# Substitutions in an antibody Fv against a Weeksellaceae peptidase

Target, a Weeksellaceae peptidase or one domain of it: MSTHLYIATAKKQYGKLAKGMFVEITIRNASRPPTQKEVLEAINEKYGDKTAVNGLSLSNFDIAKQ

Starting heavy (HC) and light (LC) chains, each numbered sequentially: VH: QVQLQESGPGLVKPSETLSLTCTVSGGSISSSDDEWGWIRQPPGKGLEWIGSIYSDGQTSYNPSLKSRVTISVDTSKNQFSLKMNSMTAADTAVYYCARDSSKSVDGSPFVKTRVFDYWGQGTLVTVSS VL: QSALTQPPSVSGAPGQRVAISCTGSSANIGRGFGVHWYQQLPRTAPKLLIYGNNNRPSGVPDRFSGSQSGTSASLVITGLQPEDEADYFCQSSPPRPIVRVFGTGTKVTVL

The predicted pose of the binder on its target:
């Protein structure tokens, strides 16, 4: 049973997404990185609806595996 | 291959402002993924990150220096610059510019780390009256 | 933001193995952002040696290797050679806050 923790951190400002905004995402029973949907939804849950709007992708974030 | 070269005065009077420029050749500063950084090293001592800048002007600074540091970029000249106010003898150091690169790790195109992969030769800045 | 802790010096005879530790905290190394290593030969700029714990750039000999566990990282030099006499610095790039943190530096002496 594997659990992997990732931190996705906004590289720089893009609209309401501020540089350094981050989410921690746990991926259970897989060793894949988080998906775009997982990151953007987590950002909006943590920082408010529409913080991460359509048009953002994983390339807007630095993703680190912990 | 990317090359970086620092330029600016080697001597600065106490309380005055240091101004350095880094000229990038063999590559474009306009890359959206890389940052461009300044690091200093007092003689015989360790390395201290000063700050980094994206080509669109967005910066990150060392919190201990942030109040007196400004980094800027001029993409038309393929250059980025450092200004540091209120210089003291403690600021005497070799100042390096470097590419603060985004590199893939963990076998994934999305898992990245930030690392200084190309460095300038460094320029000694002495703060003395 | 504290510097990463390294031993001030390590030494070995030619052909031996030396290891350099890099100790941080959960806020820098322990968050899995990868530890980088730089070699600084006398009177020269630092040169990237290892990035992301264990990746060697092209041109770096395979006798240099790195690893990370918990809040510590290690650089290992096997088959130590006279030209390896240099200062070695570790570095991490934590995202919260976004900073770049260097180690205190280790002088490697070849006996």
């Amino acid at each position: 049973m594997s659990t992997h923790l990732y931190i996705a951190t906004a590289k720089k400002q893009y609209g309401k997404l501020a540089k350094g905004m981050f989410v921690e995402i746990t991926i259970r029973n897989a060793s894949r990185p988080p998906t775009q949907k997982e990151v953007l939804e987590a950002i909006n849950e943590k920082y408010g609806d529409k913080t991460a709007v359509n048009g953002l992708s994983l390339s807007n974030f630095d993703i680190a595996k912990q | 291959q990317v090359q970086l070269q620092e330029s600016g005065p080697g001597l600065v009077k106490p309380s005055e402002t240091l101004s350095l420029t880094c000229t990038v050749s063999g590559g474009s500063i306009s890359s959206s993924d890389d940052e461009w950084g300044w690091i200093r090293q007092p003689p015989g001592k360790g390395l201290e990150w000063i700050g980094s800048i994206y080509s669109d002007g967005q910066t990150s600074y060392n919190p201990s220096l942030k109040s007196r540091v400004t980094i800027s970029v001029d993409t038309s000249k393929n250059q980025f610059s450092l200004k540091m106010n209120s210089m003291t003898a403690a600021d005497t150091a070799v100042y390096y510019c470097a590419r603060d690169s985004s590199k893939s790790v963990d076998g994934s195109p999305f898992v990245k780390t930030r690392v200084f992969d190309y460095w300038g030769q460094g320029t000694l800045v002495t703060v003395s009256s | 933001q504290s510097a990463l802790t390294q031993p001030p010096s390590v030494s070995g005879a030619p052909g031996q193995r030396v290891a350099i530790s890099c100790t941080g905290s959960s806020a820098n190394i322990g968050r899995g952002f990868g530890v980088h290593w730089y070699q600084q030969l006398p009177r020269t700029a630092p040169k990237l040696l290892i990035y992301g714990n264990n990746n060697r750039p092209s041109g770096v000999p395979d006798r240099f290797s790195g690893s990370q566990s918990g809040t510590s990282a290690s650089l290992v030099i096997t088959g130590l050679q006279p030209e390896d006499e240099a200062d070695y610095f570790c570095q991490s790039s934590p995202p919260r806050p976004i900073v770049r943190v260097f180690g205190t530096g280790t002088k490697v002496t070849v006996l």

All structures and outcomes are model predictions, untested by experiment.

## Trial 1: LC position 33, F to Q

Substituting F to Q at LC position 33, in CDR-L1, left the modelled interface about level with the starting design. The phenylalanine had rested on target I7 and A64, whereas glutamine lay against A64 and K65 and hydrogen-bonded to the K65 backbone. LC G30 gained a backbone hydrogen bond to target Q66, and HC S60 lost its bond to target K19. Gains and losses apparently balanced, and phenylalanine stayed.

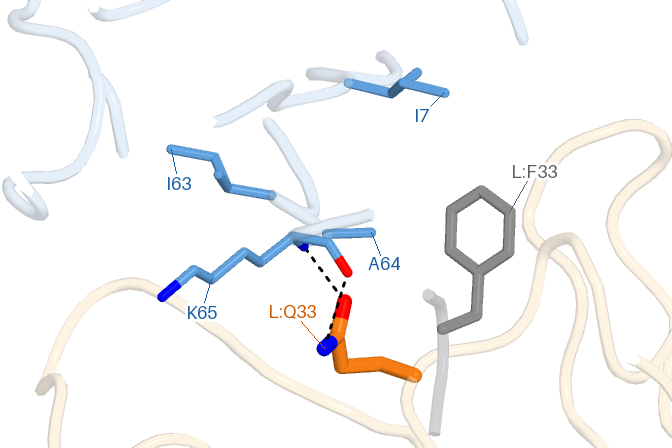
LC F to Q at position 33 with target I7, I63, A64 and K65; in close-ups, old side chains are gray, new ones orange and target residues blue. Throughout, dashed lines are the polar contacts of just the one model drawn; the discussion ignores those that don't recur across predictions.

## Trial 2: HC position 108, S to W

S to W at HC position 108, in CDR-H3, made no appreciable difference to the modelled interface. Serine had only grazed target P33. The variant could not be placed reliably, so the tryptophan's contacts were unknown, and it was not kept.

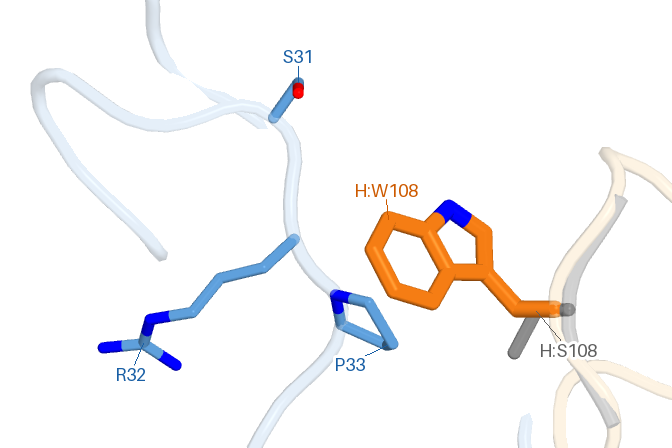
HC S to W at position 108 with target S31, R32 and P33.

## Trial 3: HC position 114, R to W

With R to W at HC position 114, in CDR-H3, the modelled interface deteriorated. Arginine had formed a salt bridge with target D62, despite lying near the like charge of target K11. No dependable binding geometry emerged, but losing that salt bridge was a plausible cause. Arginine was retained.

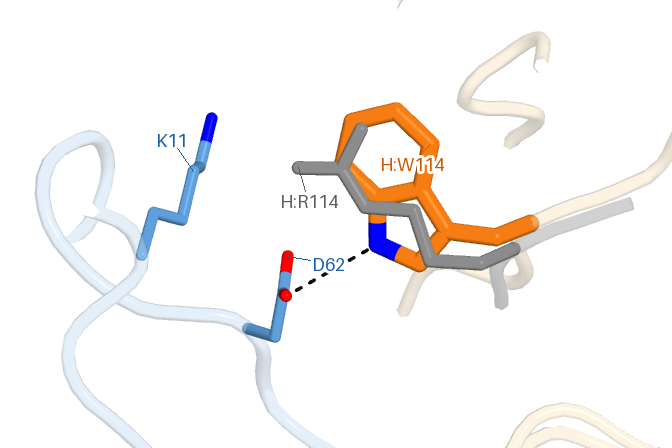
HC R to W at position 114 with target K11 and D62.

## Trial 4: LC position 95, P to K

P to K at LC position 95, in CDR-L3, caused the modelled interface to deteriorate and was dropped. Proline had packed against target T9, on a strand. The variant's placement was uncertain, though a flexible, charged side chain may have suited this compact contact poorly.

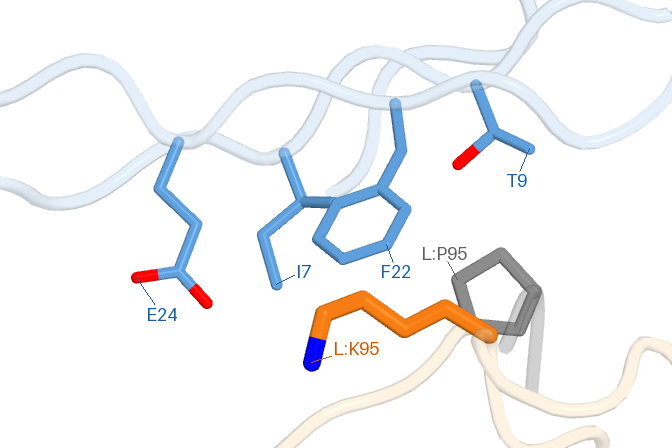
LC P to K at position 95 with target I7, T9, F22 and E24.

## Trial 5: HC positions 112 and 114, LC position 95

K to R at HC position 112, R to H at HC position 114 and P to D at LC position 95 were combined, and the modelled interface deteriorated. The original residues had supplied, respectively, a backbone hydrogen bond to target I63, the D62 salt bridge and packing on T9. The complex was too uncertain to show what replaced these. No single substitution could be blamed, and none was kept.

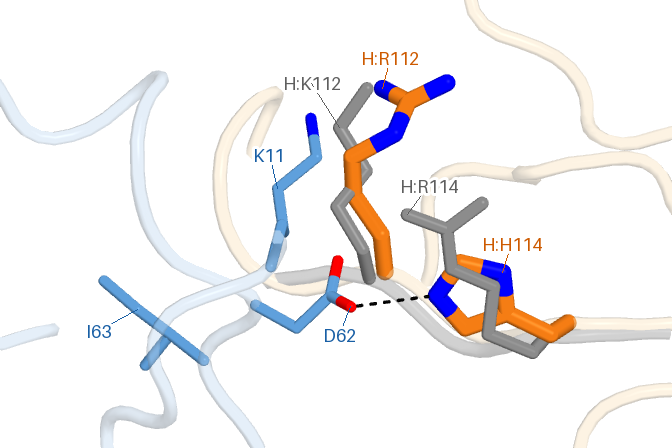
HC R to H at position 114 and K to R at position 112 with target K11, D62 and I63.

## Trial 6: HC position 112, K to T

The substitution K to T at HC position 112, in CDR-H3, improved the modelled interface. Threonine preserved lysine's backbone-to-backbone hydrogen bond with target I63 and added a hydrogen bond to D62. Its short side chain probably held a hydroxyl within easy reach of the carboxylate on this strand. This variant became the working design.

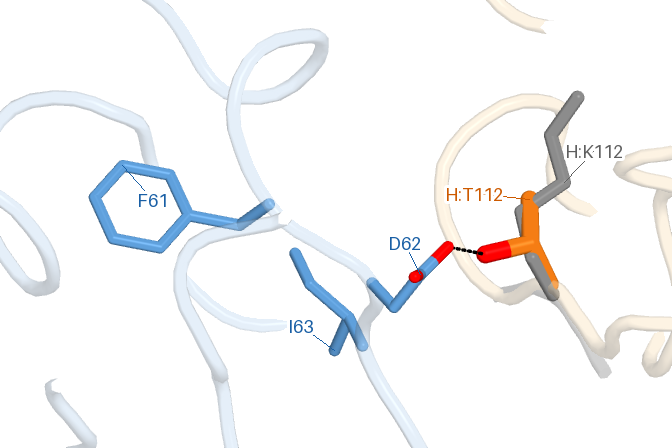
HC K to T at position 112 with target F61, D62 and I63.

## Trial 7: HC position 111, V to F

After V to F at HC position 111, in CDR-H3, the modelled interface deteriorated. Valine had only brushed target Y6, P33, I63, A64 and K65, while phenylalanine packed against all but A64, and LC F33 reached target D62. However, salt bridges from HC D106 to target K65 and from LC R96 to target E24 disappeared. Their loss may have outweighed the packing, and the working design kept valine.

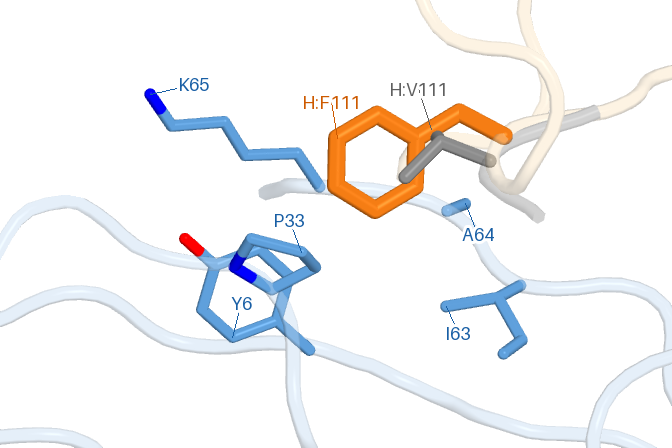
HC V to F at position 111 with target Y6, P33, I63, A64 and K65.

## Trial 8: LC position 32, G to I

G to I at LC position 32, in CDR-L1, also made the modelled interface deteriorate. Glycine had skimmed target A64, K65 and Q66, whereas isoleucine skimmed only K65. HC V111 gained packing on target P33, and LC F33 gained packing and a backbone hydrogen bond with target K65. These contacts did not explain the outcome, although a branched residue may have strained the loop. Glycine stayed.

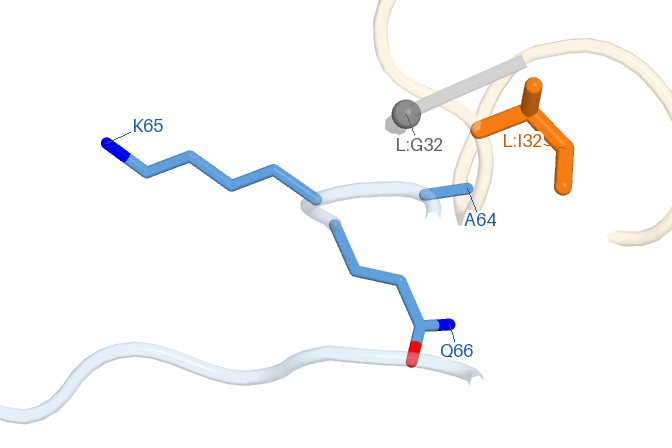
LC G to I at position 32 with target A64, K65 and Q66.

## Trial 9: HC position 31, LC positions 93 and 95

Together, S to N at HC position 31, S to T at LC position 93 and P to I at LC position 95 improved the modelled interface. The first two positions, in CDR-H1 and CDR-L3, made no persistent target contact before or after. LC I95 packed on target I7, a natural hydrophobic partner, where proline had met T9. LC G32 gained a backbone hydrogen bond to target Q66 and LC F33 packed on target D62, while LC R96 lost its salt bridge to target E24. Credit could not be divided, and all three substitutions entered the working design.

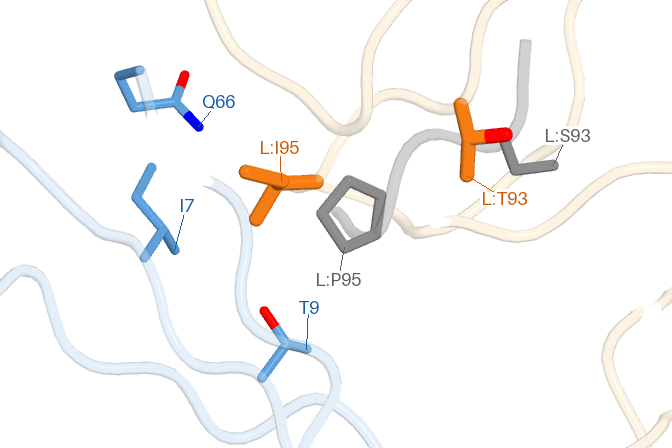
LC P to I at position 95 and S to T at position 93 with target I7, T9 and Q66.

## Trial 10: HC positions 35, 59 and 102

The combination of E to I at position 35, T to D at position 59 and S to Y at position 102, one in each HC CDR, made the modelled interface deteriorate sharply. HC I35 lost glutamate's light contact with target K19, while HC D59 kept the backbone hydrogen bond to that lysine. HC Y102 packed on target K11, whereas serine had grazed D62. Removing an acid near K19 or adding bulk near K11 could have contributed, but neither was isolated. The set was discarded.

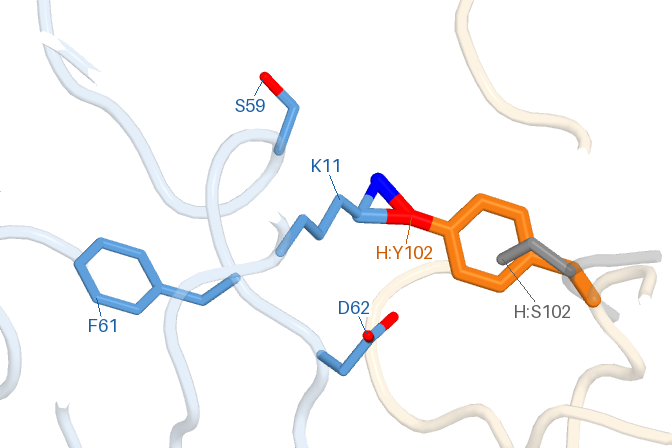
HC S to Y at position 102 with target K11, S59, F61 and D62.

## Trial 11: HC position 111, V to F

V to F at HC position 111, now on the updated working design, greatly improved the modelled interface and was carried forward. Valine had packed only on target P33, but the aromatic ring spanned Y6, P33, I63, A64 and K65. HC S102 gained a hydrogen bond to target D62, HC F110 packed on target P33, LC F33 packed on target I7, and HC R114 no longer lay close to target K11. The bond from HC T59 to target K19 and the salt bridge from HC D106 to target K65 were lost.

Only the trial 9 substitutions distinguished this variant from that of trial 7. They may have let the ring settle more favorably, and they had already removed the LC R96 salt bridge that it previously cost.

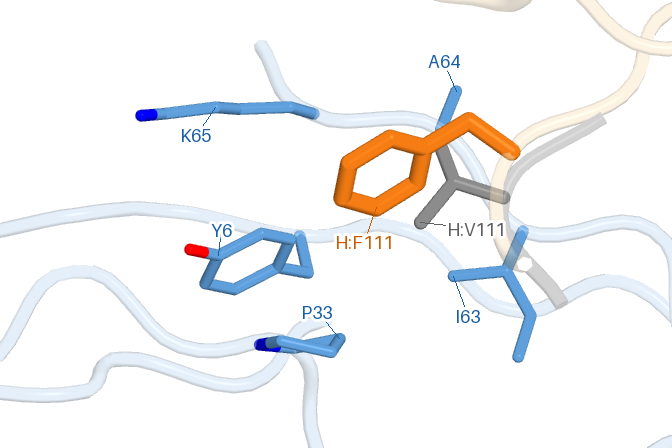
HC V to F at position 111 with target Y6, P33, I63, A64 and K65.

## Trial 12: HC position 112, T to V

Under T to V at HC position 112, the modelled interface deteriorated. Valine kept the backbone bond to target I63 but could only pack against D62, which also lost its hydrogen bond from HC S102. HC Y54 and D56 gained packing on target K11 and K12, respectively, while HC R114 again approached target K11. Because valine and threonine are similar in shape, the hydroxyl was probably what mattered. Threonine remained.

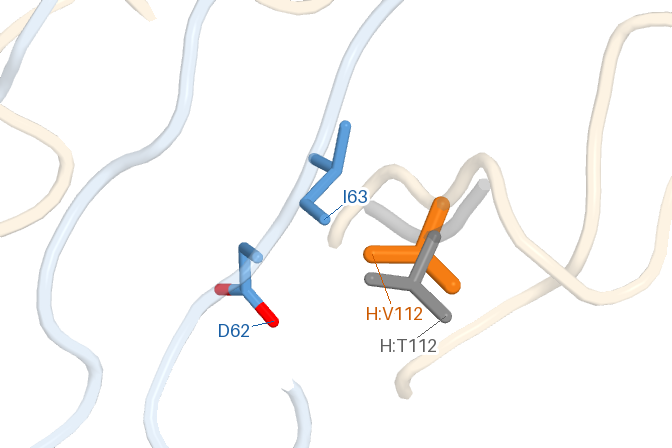
HC T to V at position 112 with target D62 and I63.

## Trial 13: HC position 111, F to I

F to I at HC position 111 brought a large deterioration of the modelled interface and was not adopted. Isoleucine packed on target Y6 and I63 but no longer on P33, A64 or K65. The HC S102, HC F110 and LC F33 contacts gained in trial 11 vanished, and HC R114 returned toward target K11. New packing by HC Y54 and D56 did not compensate. The site appeared to need a ring's breadth as well as hydrophobicity.

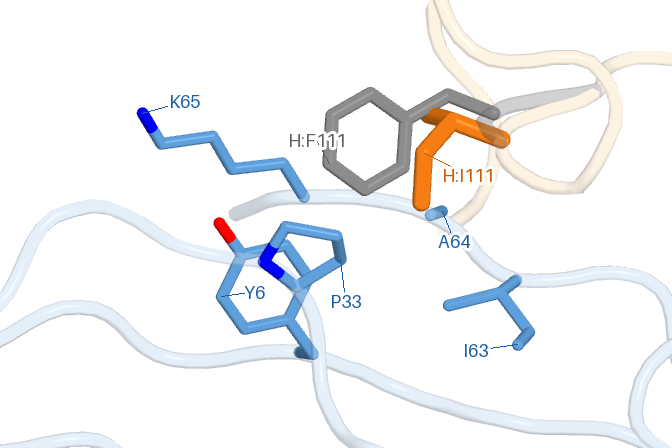
HC F to I at position 111 with target Y6, P33, I63, A64 and K65.

## Trial 14: HC position 111, LC positions 31 and 98

When F to V at HC position 111 accompanied R to Y at LC position 31 and I to L at LC position 98, the modelled interface deteriorated. Valine merely brushed the patch the ring had covered. In CDR-L1, LC Y31 exchanged arginine's salt bridge with target E24 for a hydrogen bond and packed on I7, F22 and E24. In CDR-L3, LC L98 gave up packing on target K19 and grazed T9 and G20. HC D106 regained its salt bridge, but HC S60 and S102 lost their hydrogen bonds. Removing the ring probably contributed, although the effects were inseparable. None was retained.

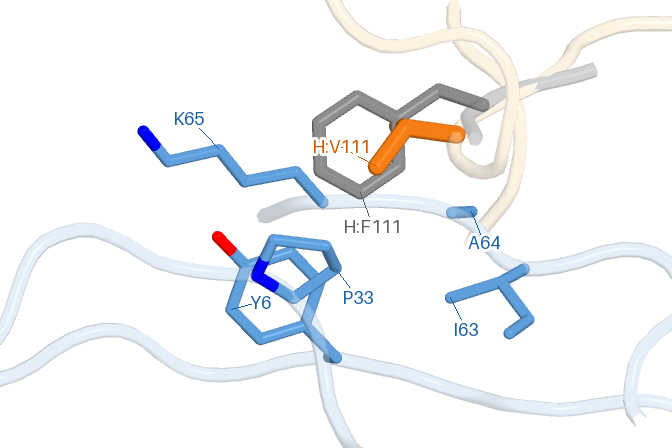
HC F to V at position 111 with target Y6, P33, I63, A64 and K65.

## Trial 15: HC positions 35 and 56, LC position 96

With E to Q at HC position 35, D to Y at HC position 56 and R to Y at LC position 96, the modelled interface deteriorated severely. The two acids had formed salt bridges with target K19 and K12, respectively. The arginine had packed on target G20 and F22 and hydrogen-bonded to the G20 backbone. No trustworthy complex was obtained, so lost charge pairing was only a possible explanation. The working design was unchanged.

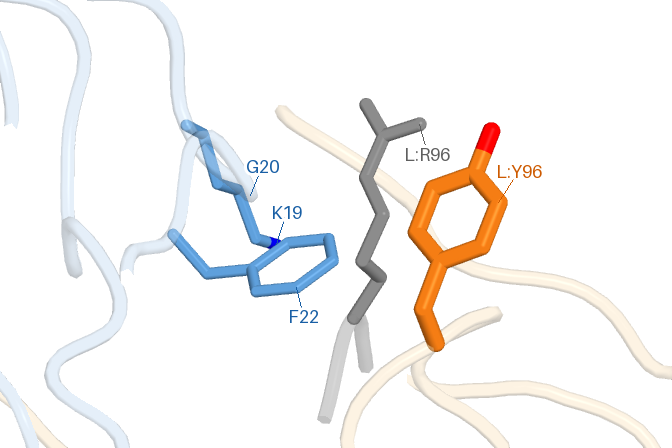
LC R to Y at position 96 with target K19, G20 and F22.

## The resulting design

The best design came from trial 11, with a confidently modelled interface much improved over the start. It carried HC N31, F111 and T112, and LC T93 and I95.

Its sequence: VH: QVQLQESGPGLVKPSETLSLTCTVSGGSISNSDDEWGWIRQPPGKGLEWIGSIYSDGQTSYNPSLKSRVTISVDTSKNQFSLKMNSMTAADTAVYYCARDSSKSVDGSPFFTTRVFDYWGQGTLVTVSS VL: QSALTQPPSVSGAPGQRVAISCTGSSANIGRGFGVHWYQQLPRTAPKLLIYGNNNRPSGVPDRFSGSQSGTSASLVITGLQPEDEADYFCQSTPIRPIVRVFGTGTKVTVL

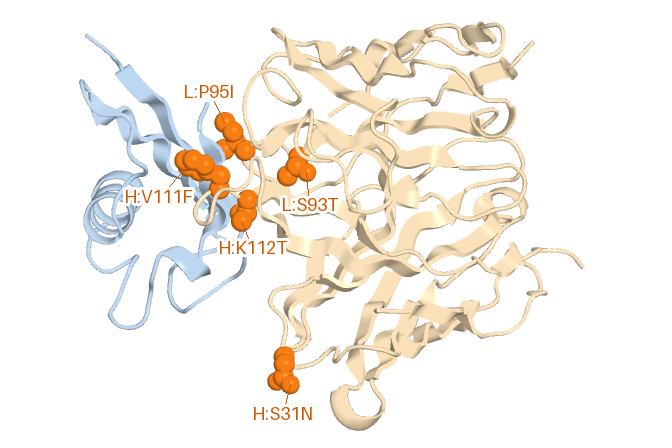
The final complex, with the target pale blue, the binder pale orange and side chains differing from the start as orange spheres.

## What the predictions favored

The clearest preferences lay in CDR-H3. The predictions favored an aromatic ring at HC position 111 over target Y6, P33 and I63 to K65, though only with the trial 9 substitutions present. They also favored a small hydroxyl side chain at HC position 112 and arginine at HC position 114, both engaging target D62.

Around this core, LC F33 and I95 covered target I7, and LC R31 paired with target E24. HC D33, D56 and E35 met target K11, K12 and K19, respectively, although these acids were never varied alone.

Choices to avoid, on these predictions, were isoleucine at HC position 111 or LC position 32, valine at HC position 112, tryptophan at HC position 114, lysine at LC position 95, and combinations that removed acids facing the target's lysines.